# Shaping a minibinder against a DUF386 protein

The target is a DUF386 domain-containing protein from a Bacillota bacterium.

Target sequence: MKETDVIIDHISRWREALGFISDEGQFYDYLCKALQCFPDEGAVPLGNKGAKALVSAYTPGKKETLWEAHRKYYDLQFLVSGQERIGWAPLKGLTEEIPYDEEKDIAFYRGTGDFFLFRKEYFILLSPDEGHQPGLFTPGQTPVKKIVIKIPVAHIR

Starting 90-residue binder: MKNFTVKAKSLEELKEKFKEEVKKILGEDEELYEEFLEEIDELFEELEGEAEKYKNEELEFYIFANGVAFVFYIKEENGELIINAYLMGQ

Co-folded model of the target and the binder:
């Protein structure tokens, strides 16, 4: 029950939620800069320990479908603007549907979980033991500007 | 998240438009695109037998190869076939 609690909070509560992460200040600083000026879409390295930022803009429209999970990285997802629904579920309760691909660091699963409204200036931290469904439809189809910081598992442990 | 919508009056035309949009997303990875072409052809053959279903409801399908996956939704509306498609995974 409490062992699989999701970490989701407003960036103003960053320290309380993510202060346990080594060198988390560099991620915080990057996201604060992005709030002032959204960077170009794409992937860029962050720091020198293997973290990277994936920057994208899109209109959420996907329906509830397969869950995804990663093994080499935590996802720290952050919305600069807009909103989307996002699904969360403990991976142990899901059933693998598409096997893990080493190069893309991803596998896909079927099952049930919880869904949230993910709003601007909020982050969600997703471990390899958690499946997620990002980019889900919200009424109004408002564009989203999103940054996903991929944090190597070794960085957090 | 990359996504697209294609519309056509026939399944054959819809398939070709779908292939064009997938190519734009996959870029210059020609080997991956060729694998997706095979998956797309097989799926559209299955769709030929599903016309009554997507006339009455939106159907969900997946195509994937080498760790890259799309989910798409097909329906018919006002005599027009519509696919909304989404690249999965980050």
């Amino acid at each position: 029950m409490k062992e699989t609690d999701v970490i989701i909070d407003h960036i103003s509560r960053w320290r309380e939620a993510l202060g346990f992460i080594s060198d988390e200040g560099q991620f915080y600083d990057y996201l604060c800069k992005a709030l002032q000026c959204f960077p170009d879409e794409g992937a860029v390295p962050l720091g020198n320990k293997g973290a990277k930022a994936l920057v994208s803009a899109y209109t959420p429209g996907k329906k509830e479908t397969l869950w995804e999970a990663h093994r080499k990285y935590y996802d720290l997802q952050f919305l600069v603007s807009g909103q989307e629904r996002i699904g969360w579920a403990p991976l142990k309760g899901l059933t693998e549907e598409i096997p893990y691909d080493e190069e893309k660091d991803i596998a896909f699963y079927r099952g049930t979980g919880d869904f949230f409204l993910f709003r601007k200036e909020y982050f969600i931290l997703l471990s390899p033991d958690e499946g997620h469904q990002p980019g889900l439809f919200t009424p109004g189809q408002t564009p989203v500007k999103k940054i996903v910081i991929k944090i190597p598992v070794a960085h957090i442990r | 998240m990359k996504n697209f919508t294609v519309k056509a009056k026939s399944l054959e035309e819809l398939k070709e438009k779908f292939k064009e949009e997938v190519k734009k997303i996959l870029g210059e990875d020609e080997e991956l695109y060729e694998e997706f072409l095979e998956e797309i052809d097989e799926l559209f053959e299955e769709l030929e037998g599903e016309a009554e279903k997507y006339k009455n409801e939106e159907l969900e399908f997946y195509i994937f190869a080498n760790g890259v996956a799309f989910v798409f939704y097909i329906k018919e509306e006002n005599g027009e076939l519509i696919i909304n498609a989404y690249l999965m995974g980050q």

The site combines a target loop, including Gly61, Lys62, Lys63, Thr65 and Leu66, with strand residues such as Glu68, Ile98, Phe108 and Arg110. All structures and binding effects here are computed, not observed. Each candidate modifies the best design so far and is compared with it.

## 1. Glu60→Asp/Asn66→Lys

The predicted effect of Glu60→Asp/Asn66→Lys on binding is favorable. Shortening binder loop residue 60 removes its hydrogen bond to target Thr65, while Lys66, like the asparagine, only grazes target Asp101 and Lys104. Binder Tyr62 switches its hydrogen bond from target Thr65 to Glu97. These mixed changes do not clearly explain the gain. Both substitutions carry forward.

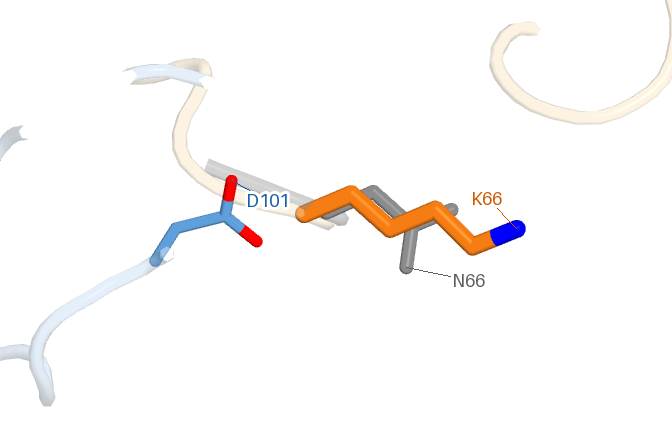
Asn66→Lys near target Asp101, with the old side chain gray, the new one orange and target residues blue. Here and below, any dashes link polar atoms that lie close in one sampled model; the discussion ignores those that don't recur across predictions.

## 2. Asp60→Tyr/Tyr62→Val

What Asp60→Tyr/Tyr62→Val does, in the model, is reduce binding. On the binder's second strand, Tyr62 lies against target Leu66 and Ile98 and hydrogen-bonds to Glu97; valine reaches only Leu66. Tyr60 adds just a glancing touch on target Thr65 and Arg110. Losing the ring at 62 may be the cost, though neither change is isolated. Both are dropped.

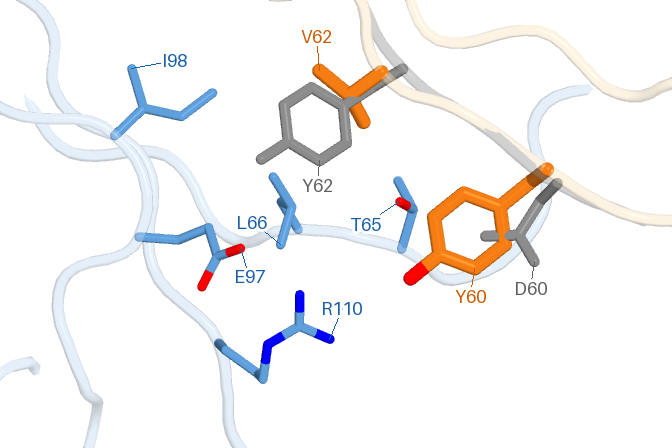
Tyr62→Val and Asp60→Tyr with target Thr65, Leu66, Glu97, Ile98 and Arg110.

## 3. Asn3→Asp/Phe64→Leu

Asn3→Asp/Phe64→Leu is a predicted regression from the best design so far. Binder residue 3, on the first strand, loses faint contact with target Tyr58 and Thr59, while Leu64, on the second, still meets target Ile98. Binder Tyr62 swings from target Glu97 back to Thr65. No single cause stands out, and the pair is discarded.

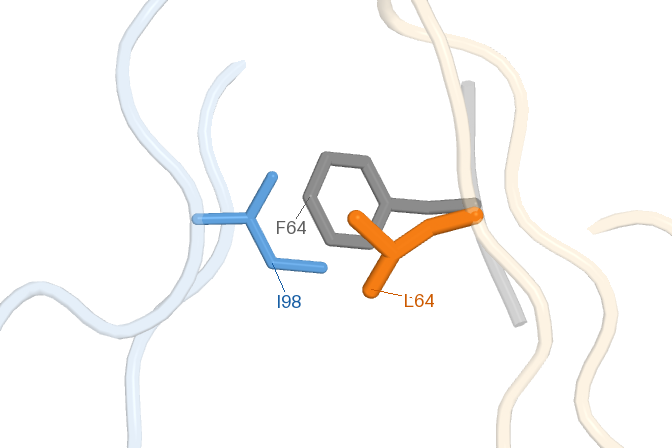
Phe64→Leu beside target Ile98.

## 4. Ala69→Glu/Tyr73→Trp

Predicted binding under Ala69→Glu/Tyr73→Trp is severely impaired. Beforehand, on the binder's third strand, Ala69 touches target Phe108 and Tyr73 rests on target Lys62 and Lys63. The candidate cannot be placed reliably, so its contacts are unknown. A charge against a nonpolar ring, or an oversized tryptophan, could be responsible. Neither is kept.

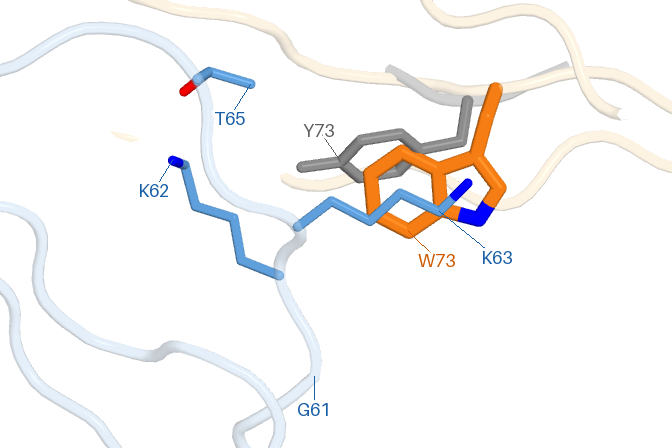
Tyr73→Trp with target Gly61, Lys62, Lys63 and Thr65.

## 5. Tyr62→Phe

The computed effect of Tyr62→Phe on binding is neutral. Without its hydroxyl, the binder's ring loses target Glu97, leaves Ile98 and lies against Thr65 and Leu66. The hydrogen bond therefore seems dispensable when a ring remains. Tyrosine stays.

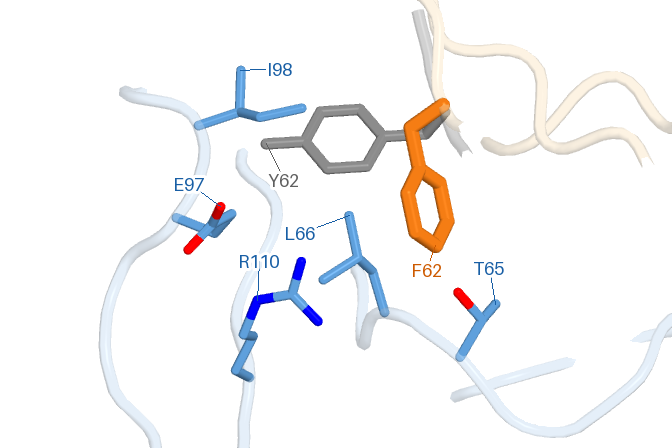
Tyr62→Phe with target Thr65, Leu66, Glu97, Ile98 and Arg110.

## 6. Leu47→Ile

Leu47→Ile leaves predicted binding essentially as it was. Neither side chain, in the binder's second helix, has lasting contact with the target. Binder Gln90 loses a backbone hydrogen bond to target His70 at no evident cost. Leucine stays.

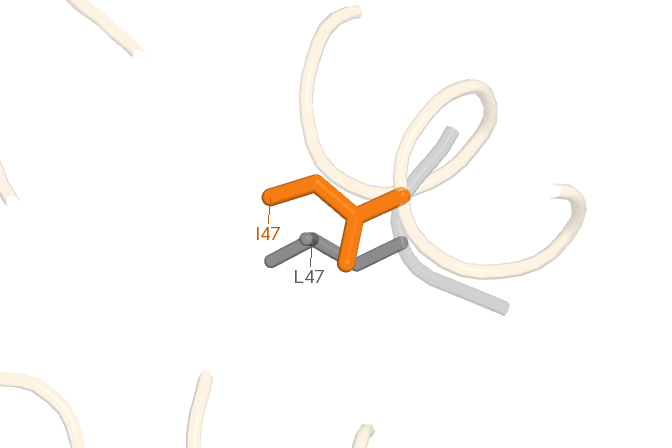
Leu47→Ile, with no target residue close enough to draw.

## 7. Phe64→Asp/Tyr73→Phe

Phe64→Asp/Tyr73→Phe is a large predicted improvement on the best design so far. Binder Asp64 still touches target Ile98. Phe73 gives up tyrosine's hydrogen bond to the target Lys63 backbone but adds Thr65 to its packing on Lys62 and Lys63, whose long hydrocarbon stems can support a ring.

Binder Asp60 also gains a hydrogen bond to target Thr65 and a salt bridge to Arg110. The credit cannot be divided between the substitutions, and both carry forward.

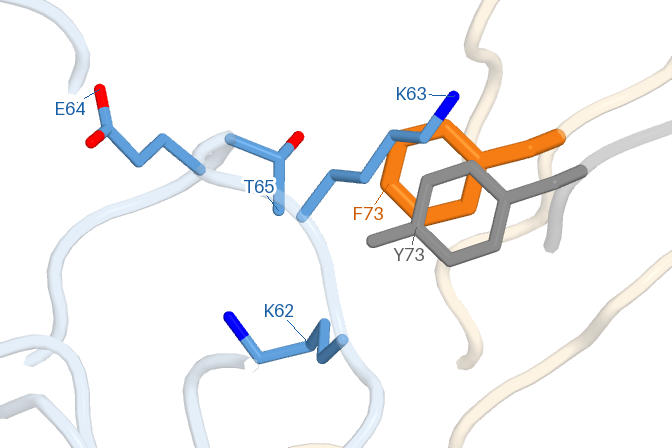
Tyr73→Phe with target Lys62, Lys63, Glu64 and Thr65.

## 8. Ala69→Val/Met88→Leu

Modelled binding under Ala69→Val/Met88→Leu is improved. Binder Val69 reaches target Ile98 as well as Phe108. In the binder's final loop, Leu88 adds target Leu66 to methionine's contacts with Lys62 and Phe108. Branched nonpolar side chains plausibly fill this greasy patch better, even though binder Asp60 loses its new polar contacts. Both are adopted.

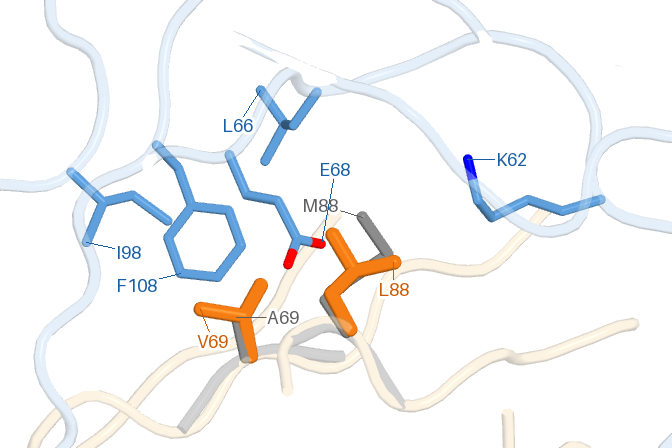
Met88→Leu and Ala69→Val with target Lys62, Leu66, Glu68, Ile98 and Phe108.

## 9. Val6→Ile

The predicted effect of Val6→Ile on binding is neutral. This position on the binder's first strand has no persistent target contact with either residue, so the extra carbon has little to offer the interface. Valine stays.

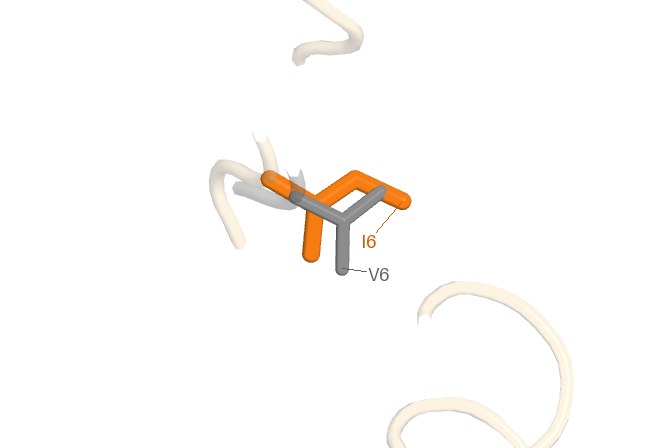
Val6→Ile, with no target residue within drawing range.

## 10. Asp64→Tyr/Gly89→Asp

What Asp64→Tyr/Gly89→Asp does is reduce predicted binding. Binder Tyr64 touches target Ile98, as aspartate does. Near the binder's tail, Gly89's backbone hydrogen bond to target Glu68 gives way to marginal contact. Putting one acid beside another may hurt, although the tyrosine could contribute. Both are dropped.

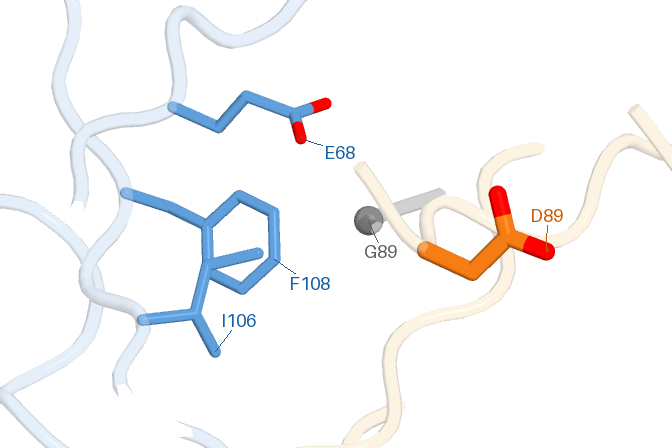
Gly89→Asp with target Glu68, Ile106 and Phe108.

## 11. Gly67→Lys/Val71→Leu

Gly67→Lys/Val71→Leu is a large predicted step back from the best design so far. In a binder loop, Gly67 brushes target Asp101, Lys104, Ile106 and Phe108; lysine brushes only the like-charged Lys104. On the third strand, Leu71 presses on target Thr65, which valine only skims. Charge repulsion or crowding could be at work. Neither is kept.

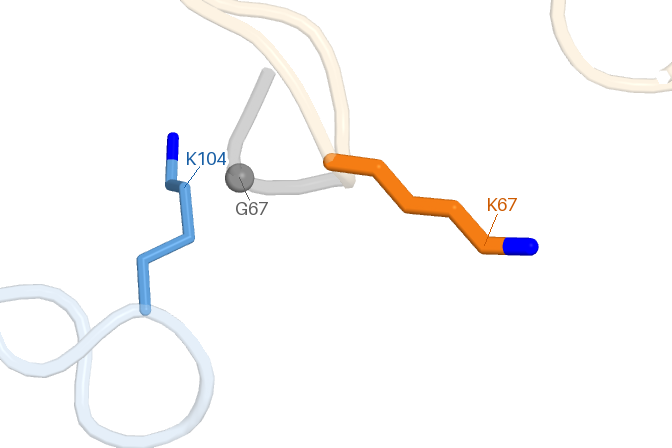
Gly67→Lys near target Lys104, with the old binder laid onto the new pose.

## 12. Glu57→Gly

Predicted binding under Glu57→Gly is improved. The binder's loop glutamate has no stable target partner, whereas glycine hydrogen-bonds through its backbone to target Lys63. Binder Glu58 loses its salt bridge to that lysine, but Asp60 regains target Thr65 and Arg110. Glycine's flexibility may let the loop settle more favorably. It carries forward.

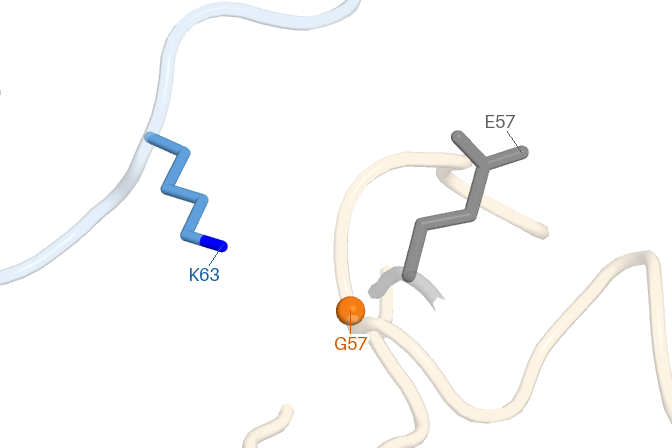
Glu57→Gly near target Lys63, with the old binder laid onto the new pose.

## 13. Lys66→Leu/Leu88→Phe

The predicted effect of Lys66→Leu/Leu88→Phe on binding is strongly detrimental. Beforehand, binder Lys66 sits at the interface's edge and Leu88 nestles among target Lys62, Leu66 and Phe108. No trustworthy arrangement emerges for the candidate. Phenylalanine may overfill that space, but losing the lysine could also matter. Both are discarded.

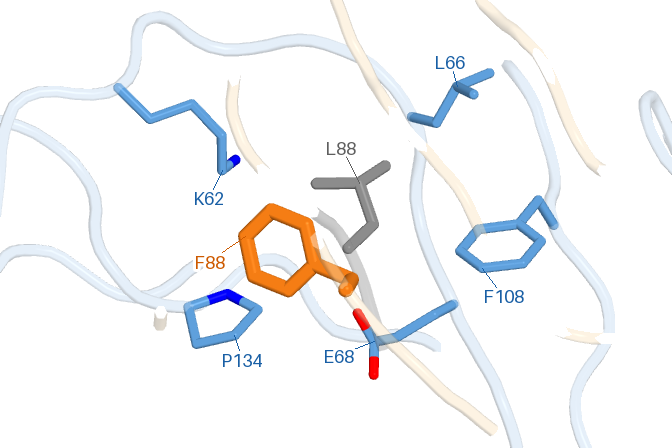
Leu88→Phe with target Lys62, Leu66, Glu68, Phe108 and Pro134, with the candidate laid onto the earlier design's pose.

## 14. Tyr86→Phe

Tyr86→Phe leaves modelled binding about as it was. On the binder's fourth strand, the ring loses its hydrogen bond to the target Gly61 backbone but still covers Gly61 and Lys62. Packing appears to matter more than the hydroxyl. Tyrosine stays.

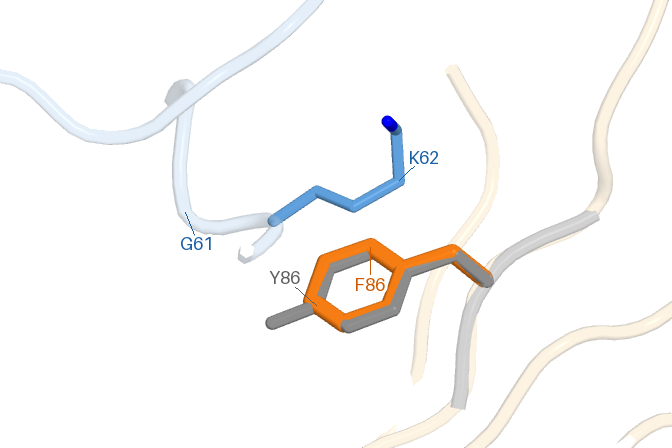
Tyr86→Phe against target Gly61 and Lys62.

## 15. Val71→Leu/Tyr86→Phe

Val71→Leu/Tyr86→Phe is a large predicted regression from the best design so far. Binder Phe86 behaves as before, while Leu71 contacts target Lys62 in addition to valine's partner, Thr65. Binder Gly57 and Asp60 lose their polar links to target Lys63, Thr65 and Arg110.

Because Tyr86→Phe alone is neutral, suspicion falls on Leu71, also present in candidate 11. Its bulk may disturb the fit against the target loop. Both substitutions are dropped.

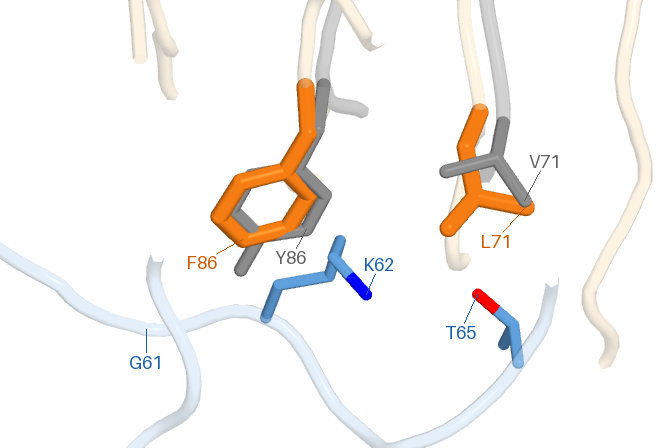
Tyr86→Phe and Val71→Leu with target Gly61, Lys62 and Thr65.

## 16. Leu59→Glu/Tyr86→Phe

Predicted binding under Leu59→Glu/Tyr86→Phe is preserved. Binder loop residue 59 engages the target in neither form, and Phe86 again keeps its packing on target Gly61 and Lys62 without the hydrogen bond. Neither is adopted.

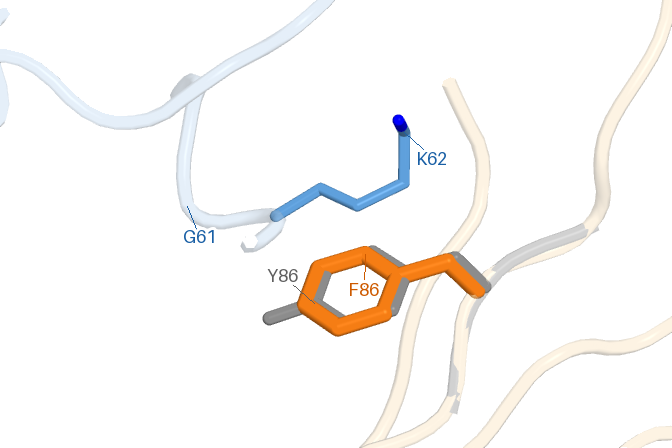
Tyr86→Phe beside target Gly61 and Lys62.

## What the target wants from a binder

The best design is candidate 12, which has a confidently modelled interface and is predicted to bind far better than the start. It carries Glu57→Gly/Glu60→Asp/Phe64→Asp/Asn66→Lys/Ala69→Val/Tyr73→Phe/Met88→Leu.

Final sequence: MKNFTVKAKSLEELKEKFKEEVKKILGEDEELYEEFLEEIDELFEELEGEAEKYKNGELDFYIDAKGVVFVFFIKEENGELIINAYLLGQ

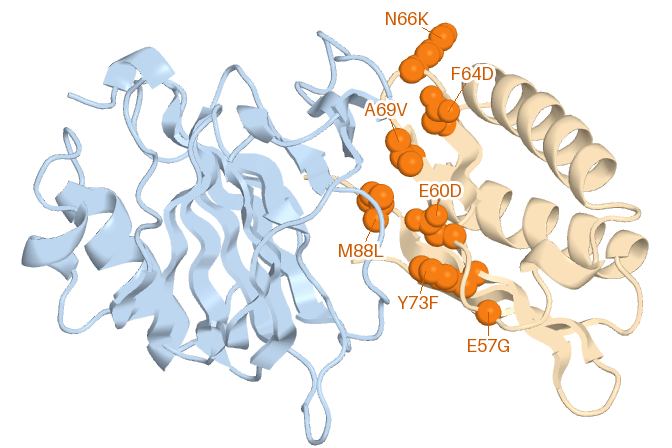
The final complex, with the target pale blue, the binder pale orange and side chains that differ from the start as orange spheres.

The predictions favor medium-sized nonpolar side chains, binder Val69 and Leu88, on the patch formed by target Leu66, Ile98 and Phe108. They favor rings at binder 62, 73 and 86, facing target Leu66, Lys63 and Gly61 respectively, with hydroxyls optional at 62 and 86. Binder 71 appears to need valine's compactness beside target Thr65.

Around this core, the favored design has flexible Gly57 near target Lys63, acidic Asp60 near target Arg110, and the backbone of binder Gly89 and Gln90 bonding to target Glu68. It keeps aspartate at 64, although that choice is never isolated.

The clearest thing to avoid is leucine at binder 71. Evidence from paired substitutions also argues, less firmly, against valine at 62, lysine at 67, acids at 69 or 89, tryptophan at 73 and phenylalanine at 88.